# Fitting a helical minibinder to an EthD family reductase

How can a binder grip a surface that offers few large side chains? This site on an EthD family reductase from Rhodococcus consists largely of helices bearing alanine, proline, serine and valine, with glutamates on one side and a strand on the other. A binder has to match small nonpolar shapes while satisfying the polar groups around them.

Target sequence: MHTLMVLYGQPTDPDQFREYYQNTHLSIAHKLPGVRASRHSVNLAAAEGESPFIAVFEADFDSAEAMAEALSSPEGAEAVADLPNFATGGVQIVHFAAVVS

Starting binder, 74 residues: SLEEELERALEIQEEQMRKYAELFELMLEYLRRKGDDEAEETIEEIYKDFKKKMEERRNELKEALEELKKKKKQ

Predicted complex (target, then binder):
Amino acid sequence: MHTLMVLYGQPTDPDQFREYYQNTHLSIAHKLPGVRASRHSVNLAAAEGESPFIAVFEADFDSAEAMAEALSSPEGAEAVADLPNFATGGVQIVHFAAVVS
Amino acid sequence: SLEEELERALEIQEEQMRKYAELFELMLEYLRRKGDDEAEETIEEIYKDFKKKMEERRNELKEALEELKKKKKQ
């Protein structure tokens, strides 16, 4: 299993971010092909102090190849192209081979 | 200050533009290796529109910063 993780930095307008993400961006992100499971939150808390991130999105794929296919699809490209419309705090995109213990 | 906030916003914009451009180039490289000409053409059109939109946003931020600098000289 291979997991894509997107972390969203604190935006200039948190209410606008959450509204756009939930009403517009999620619909675009849900079109990604080959997703086995996905999850998100728009209310991240840090263990101490304020969270450096407002939100997270995670999607699981069968393999790194399946993830590459999804990202390189029109749906994947449209999701990336949509990020500047609401992600004013920037994004960090990472992926990893998920190991269940 | 508002000037510092706009300068920070511009820095974040420039960094994110570089990251997104790298992602698009990786998508295109992947599709070229696969020989998927139709998908490559579609991604190129999306990328072209994205670049235009990002340039417009960059110019808007620069103009806002320039207006603030003019007001501070007064």

Binder helix 1 stretched from the target's strand at Val91 to its acidic Glu65 and Glu69, while helix 2 ran from target Pro74 to Pro84. All structures and binding effects described here were predicted by computer, and none was measured. Each variant was made from the best design so far and compared with it.

## K19S + I46Y

The predicted effect of K19S + I46Y was strongly negative. Binder Lys19 had hydrogen-bonded to target Gln92 and the Val91 backbone, whereas the shorter serine made no lasting contact. On helix 2, Ile46 had covered target Pro74, Ala77 and Glu78, but tyrosine retained only Ala77. Helix 1 also lost packing against target Ala77 and Val80, suggesting a wider disturbance.

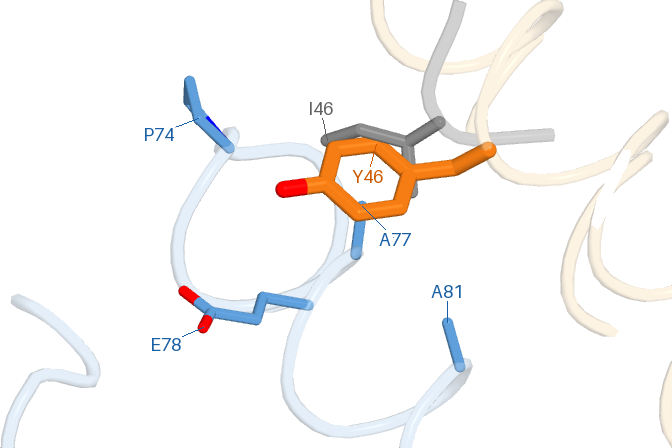
I46Y is shown with the old side chain in gray, the new one in orange, and target Pro74, Ala77, Glu78 and Ala81 in blue. Only one of the repeated predictions is pictured each time, with dashes for its possible hydrogen bonds; only those that persist from model to model count as bonds in the text.

## Q16L + M27L

Q16L + M27L was far inferior by the score. On binder helix 1, Gln16 had hydrogen-bonded to the target's Val91 backbone, and Met27 had rested against target Ser72, Ala77 and Val80. Leucine lacks both glutamine's amide and methionine's flexible reach, but the variant could not be placed reliably, so the cause remained unclear.

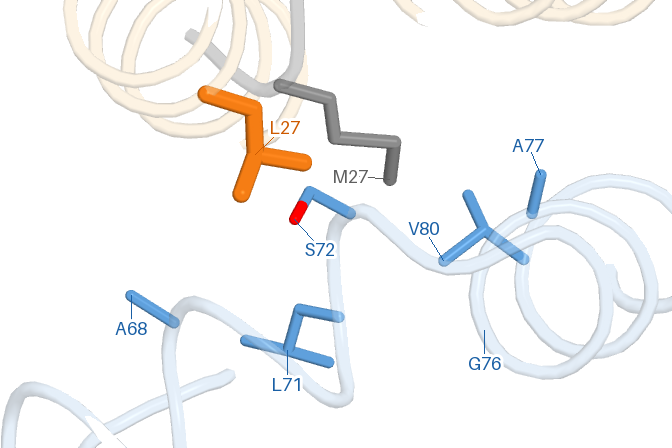
M27L is shown near target Leu71, Ser72, Ala77 and Val80.

## T42L + K53L

T42L + K53L had a negative predicted effect. Both helix 2 positions behaved much as before: residue 42 still met target Pro74, and residue 53 still only grazed the surface. Elsewhere, binder Lys34 lost its salt bridge to target Glu69, and binder Ile46 left Pro74. These indirect losses may explain the decline.

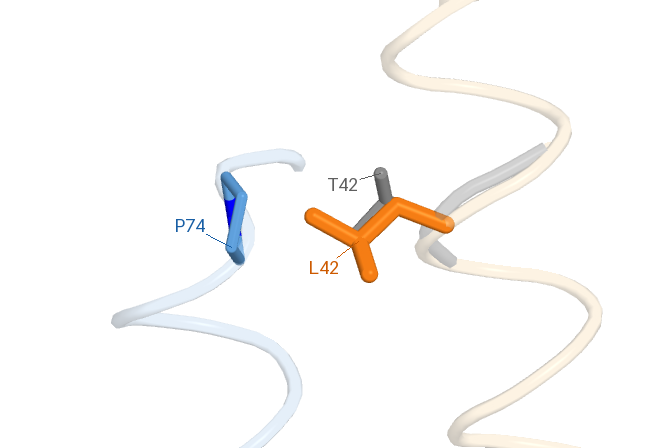
T42L is shown beside target Pro74.

## F50Y + R57Y

By the score, F50Y + R57Y was much inferior. Binder Tyr50 preserved phenylalanine's packing on target Ala81 and Pro84, though it brought a hydroxyl to a nonpolar patch. Binder Tyr57 gave up arginine's packing and backbone hydrogen bond at Pro84 and merely brushed target Thr88. Helix 1 lost some packing too, and either change could have been responsible.

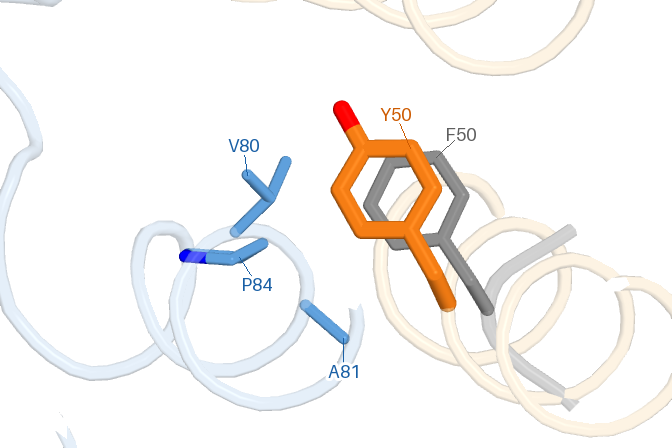
F50Y is shown with target Val80, Ala81 and Pro84.

## K19R + T42K

The predicted effect of K19R + T42K was roughly neutral. Binder Arg19 kept the hydrogen bond to the target's Val91 backbone but dropped the one to Gln92. Binder Lys42 lay against target Pro74, as threonine had, and its neighbor Ile43 gained target Ser72 and Ser73. Gains and losses may have cancelled, and the starting design was retained.

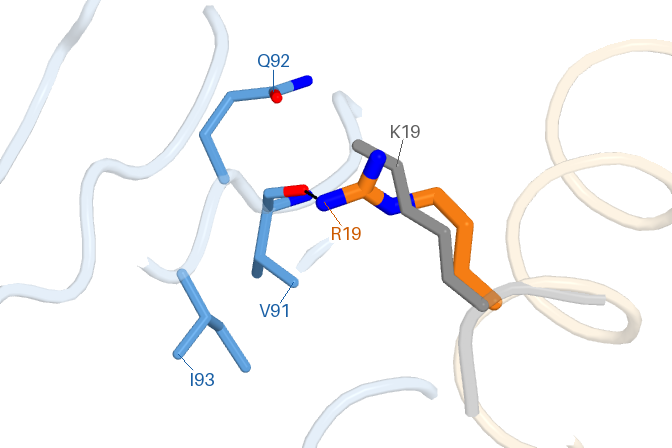
K19R is shown beside target Val91, Gln92 and Ile93.

## L31F + I43L

L31F + I43L proved far inferior by the score. Binder Leu31 had touched target Ser72, while Ile43, on the other helix, covered target Pro74 and Ala77. Added bulk or shifted branching might fit poorly against such small residues, but no dependable binding arrangement emerged to test that idea.

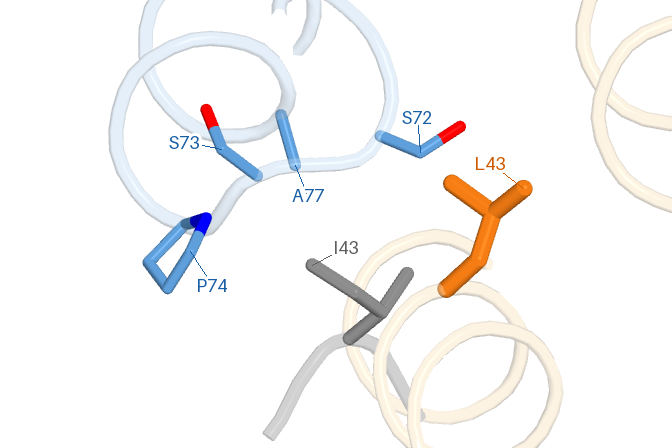
I43L is shown with target Ser72, Ser73, Pro74 and Ala77.

## Q16E + Y30H

For Q16E + Y30H, the predicted effect was negative. Binder Tyr30 had hydrogen-bonded to target Glu65 and Glu69 and packed along their helix; the smaller histidine kept only the Glu69 bond. Binder Glu16 retained the backbone bond to target Val91 but lost packing there, and binder Lys19 released target Gln92. Helix 1 thus appeared to loosen at both ends of the site.

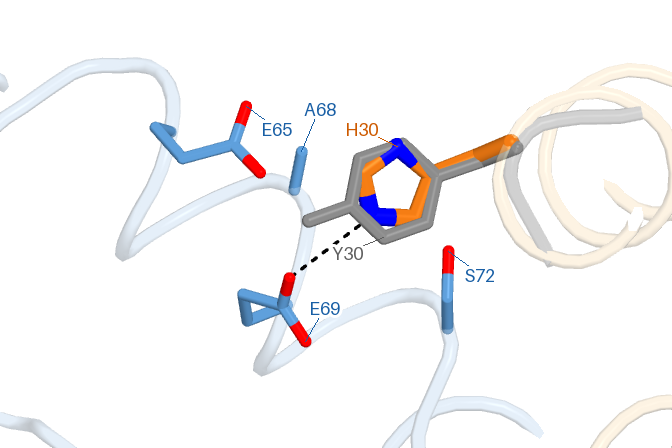
Y30H is shown with target Glu65, Ala68, Glu69 and Ser72.

## K19R + F50E

K19R + F50E had a strongly negative predicted effect, and the binder's position became uncertain. Arg19 had been tolerated beside the target strand earlier, which cast suspicion on Glu50. It replaced a ring resting on target Ala81 and Pro84 with a carboxylate, which is costly to remove from water without a polar partner.

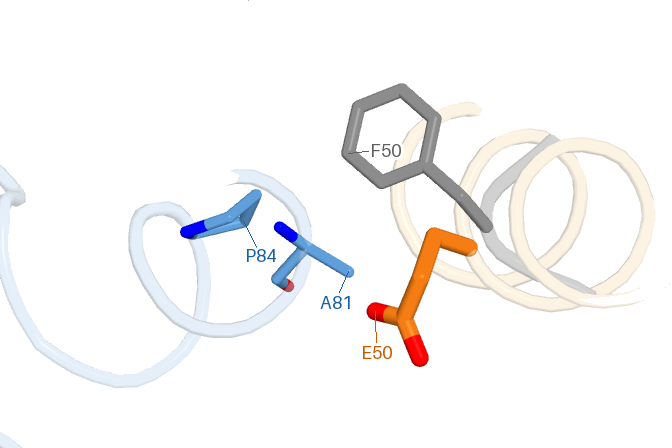
F50E is shown beside target Ala81 and Pro84.

## M27V + I43V

The score rated M27V + I43V far inferior. Binder Val27 still met target Ser72 but fell short of Ala77 and Val80, which methionine had reached. Binder Val43 kept Ala77 and lost target Pro74, while binder Tyr30 parted from target Glu65 and Ala68. Shortening side chains on both helices probably left this region underfilled.

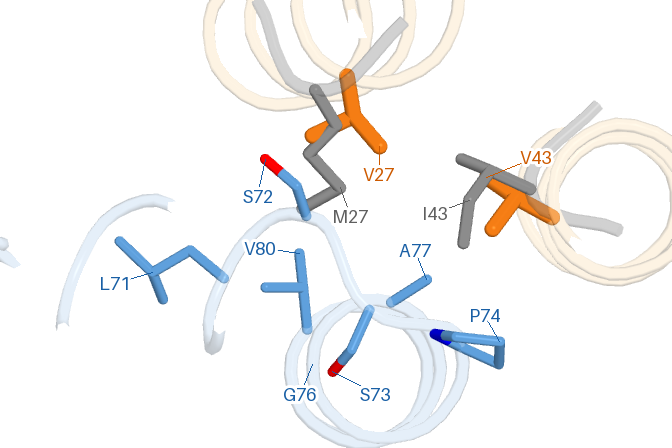
M27V + I43V is shown with target Ser72, Pro74, Ala77 and Val80.

## K19R + F24I

With K19R + F24I, the predicted effect was sharply negative. Binder Phe24 had spanned target Ala77 and Val80, but isoleucine made no persistent contact, and binder Met27 also lost Val80. Arg19 now only skimmed the target strand. Given arginine's earlier tolerance, losing the ring's reach was the likelier cause.

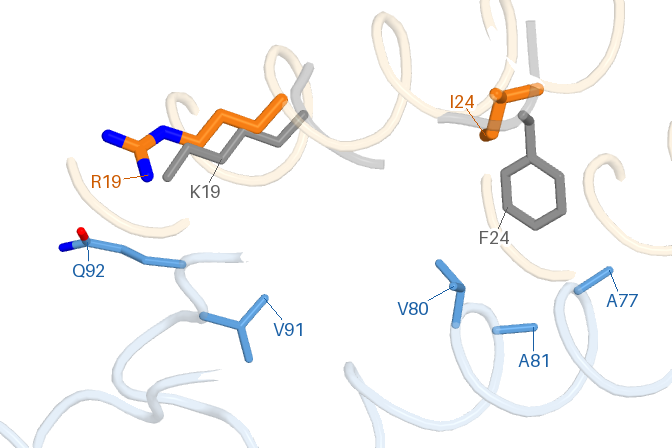
K19R + F24I is shown with target Ala77, Val80, Val91 and Gln92.

## Q16Y + Y20K

Q16Y + Y20K was greatly inferior by the score and yielded no trustworthy complex. Binder Tyr20 had occupied the hydrophobic patch of target Val80, Leu83, Pro84 and Val91, where lysine's charge would probably be unwelcome. A bulky tyrosine in place of Gln16, beside the target strand, may also have contributed.

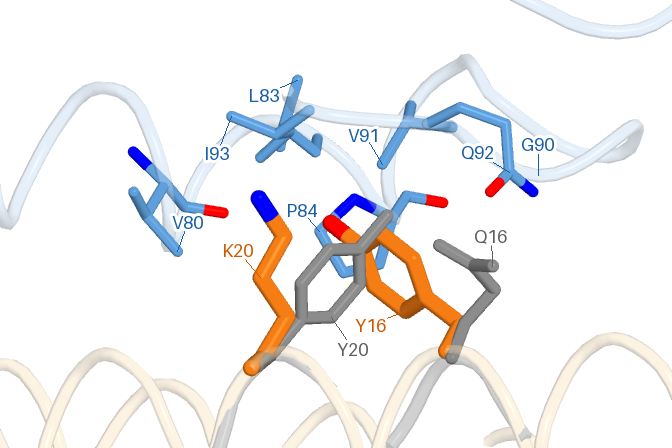
Q16Y + Y20K is laid onto the earlier design's pose, near target Val80, Leu83, Pro84, Gly90 and Val91.

## Y20R + K53I

Y20R + K53I produced a large negative predicted effect. The binder could not be positioned with confidence, so its new contacts were unknown. Binder Lys53 had only grazed target Ala81 and Asn85, making the charged Arg20, aimed at the hydrophobic patch, the more plausible culprit.

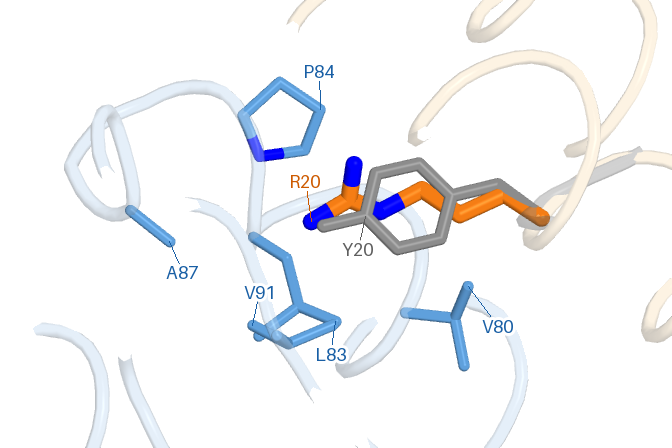
Y20R is overlaid on the earlier design's pose, near target Val80, Leu83, Pro84 and Val91.

## Q16I + L31Q

Q16I + L31Q was about level by the score and was not kept. Binder Ile16 lost glutamine's contacts with target Gly90 and Val91, and hydrogen bonds to target Gln92 and Glu65 also disappeared. However, binder Gln31 replaced leucine's packing on target Ser72 with a backbone hydrogen bond, and helix 2 gained contact with target Ser73 and Pro74. One region may have compensated for the other.

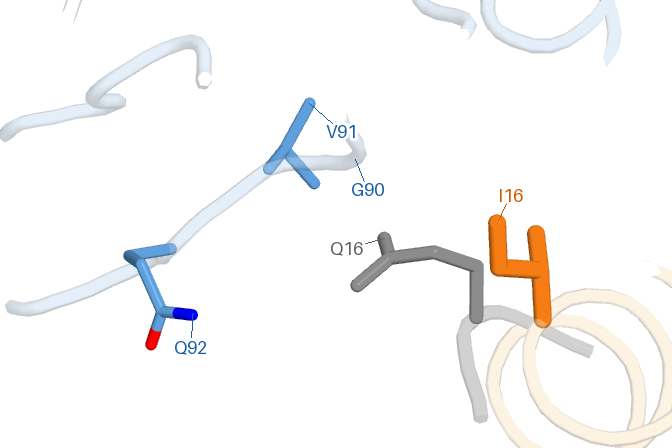
Q16I is shown beside target Gly90, Val91 and Gln92.

## Y20F + T42K

The predicted effect of Y20F + T42K was positive, making this the best design so far. Binder Phe20 stayed on target Val80, Leu83 and Val91, though it lost Pro84. Binder Lys42 remained against target Pro74, and binder Ile43 gained target Ser72 and Ser73.

Removing tyrosine's hydroxyl may have suited the hydrophobic patch. Alternatively, the added Ile43 packing, also seen with K19R + T42K, may have paid off now that Lys19 was intact. Both changes were carried forward.

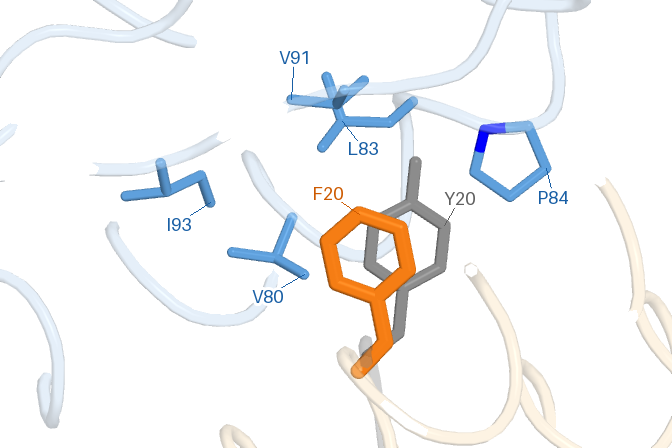
Y20F is shown with target Val80, Leu83, Pro84 and Val91.

## L31N + F50L

L31N + F50L was superior by the score, and both changes joined the best design so far. Binder Asn31 traded leucine's packing for a hydrogen bond to the target's Ser72 backbone, while Leu50 covered target Ala81 and Pro84 with less bulk than phenylalanine.

Binder Phe20, Leu23 and Ala39 gained target Pro84, Leu71 and Pro74, respectively. Some contacts went, including binder Lys19's bond to target Val91. The helices may have settled into a better fit, though neither change could be credited alone.

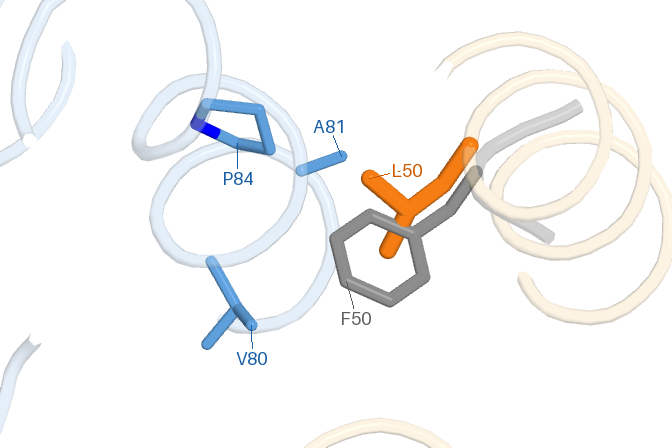
F50L is shown with target Val80, Ala81 and Pro84.

## L26W + I43V

L26W + I43V had essentially no predicted effect and was set aside. Binder Leu26 had scarcely reached target Ser72, whereas tryptophan lay on target Ala68 and Leu71. Binder Val43 kept target Ala77 but lost Ser73 and Pro74. Binder Ile46 picked up Pro74, perhaps cushioning that loss.

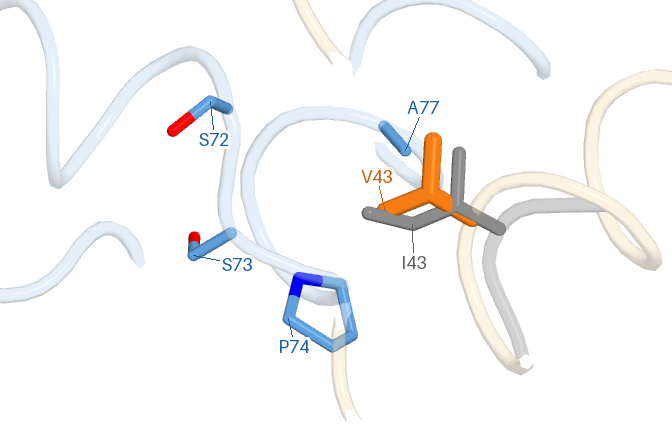
I43V is shown with target Ser72, Ser73, Pro74 and Ala77.

## N31P + L50I

N31P + L50I came out far inferior by the score. Binder Pro31 touched target Ser72 without asparagine's hydrogen bond, and proline may have distorted helix 1, where Leu23, Phe24 and Met27 each gave up a contact. Binder Ile50, branching closer to the backbone than leucine, held target Ala81 but lost Pro84.

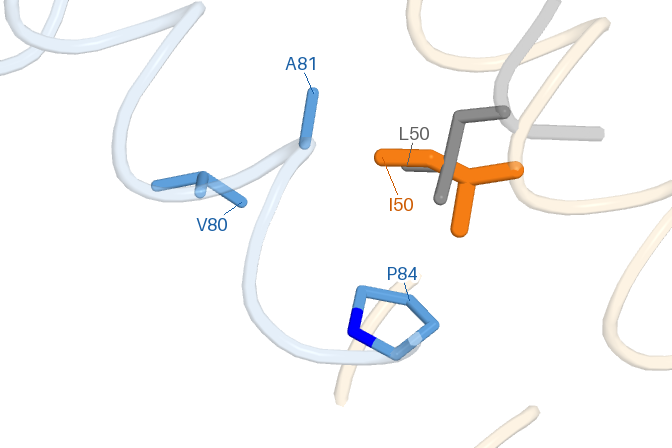
L50I is shown with target Val80, Ala81 and Pro84.

## L26W + E56A

The predicted effect of L26W + E56A was about neutral, and neither change was kept. Binder Trp26 covered target Ala68, Leu71 and Ser72, but binder Leu23 again lost Leu71, so the ring may largely have exchanged one contact for another. Position 56 on helix 2 made no stable target contact as either glutamate or alanine.

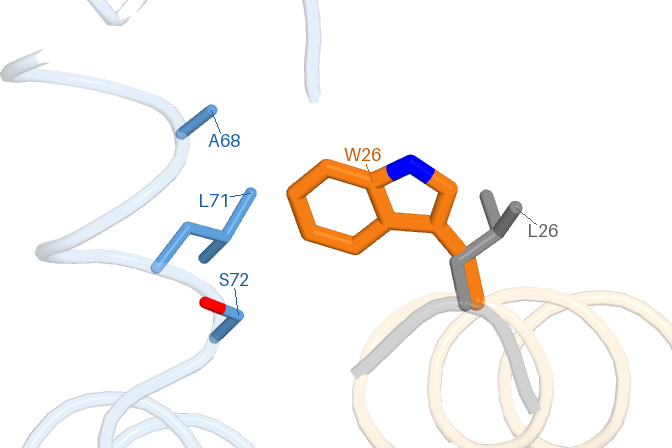
L26W is shown with target Ala68, Leu71 and Ser72.

## The resulting design: Y20F + L31N + T42K + F50L

The best design overall combined Y20F + L31N + T42K + F50L. It was far superior to the start by the score, and its interface was predicted with confidence.

Final sequence: SLEEELERALEIQEEQMRKFAELFELMLEYNRRKGDDEAEEKIEEIYKDLKKKMEERRNELKEALEELKKKKKQ

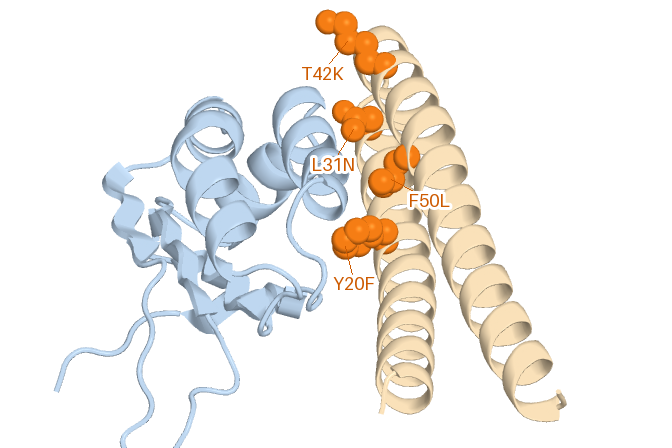
The final complex is shown with the target in pale blue, the binder in pale orange and the changed side chains as orange spheres.

## What this target wants from a binder

The predictions favored a nonpolar core with enough reach to meet small target residues. On binder helix 1, that meant phenylalanine at 20 against target Val80, Leu83, Pro84 and Val91, followed by Leu23, Phe24 and the long Met27 around target Val80. On helix 2, Ile43 and Ile46 covered target Ala77, Leu50 and Met54 met target Pro84, and Ala39 and Lys42 bordered target Pro74.

Around the core, the favored design placed polar groups beside partners. Binder Gln16 and Asn31 offered amides to the target backbone at Val91 and Ser72, while binder Lys19, Lys34 and Lys53 paired with target Gln92, Glu69 and Asn85, respectively. Binder Tyr30 laid its ring along the target's acidic helix.

Because changes came in pairs, the warnings are inferences. The predictions argued against charge at binder positions 20 and 50, shorter branched side chains at 24 and 27, tyrosine at 46, and proline or phenylalanine at 31. Extra bulk at 26 brought no evident benefit, so they favored a well-matched core and satisfied polar groups over simply adding contact.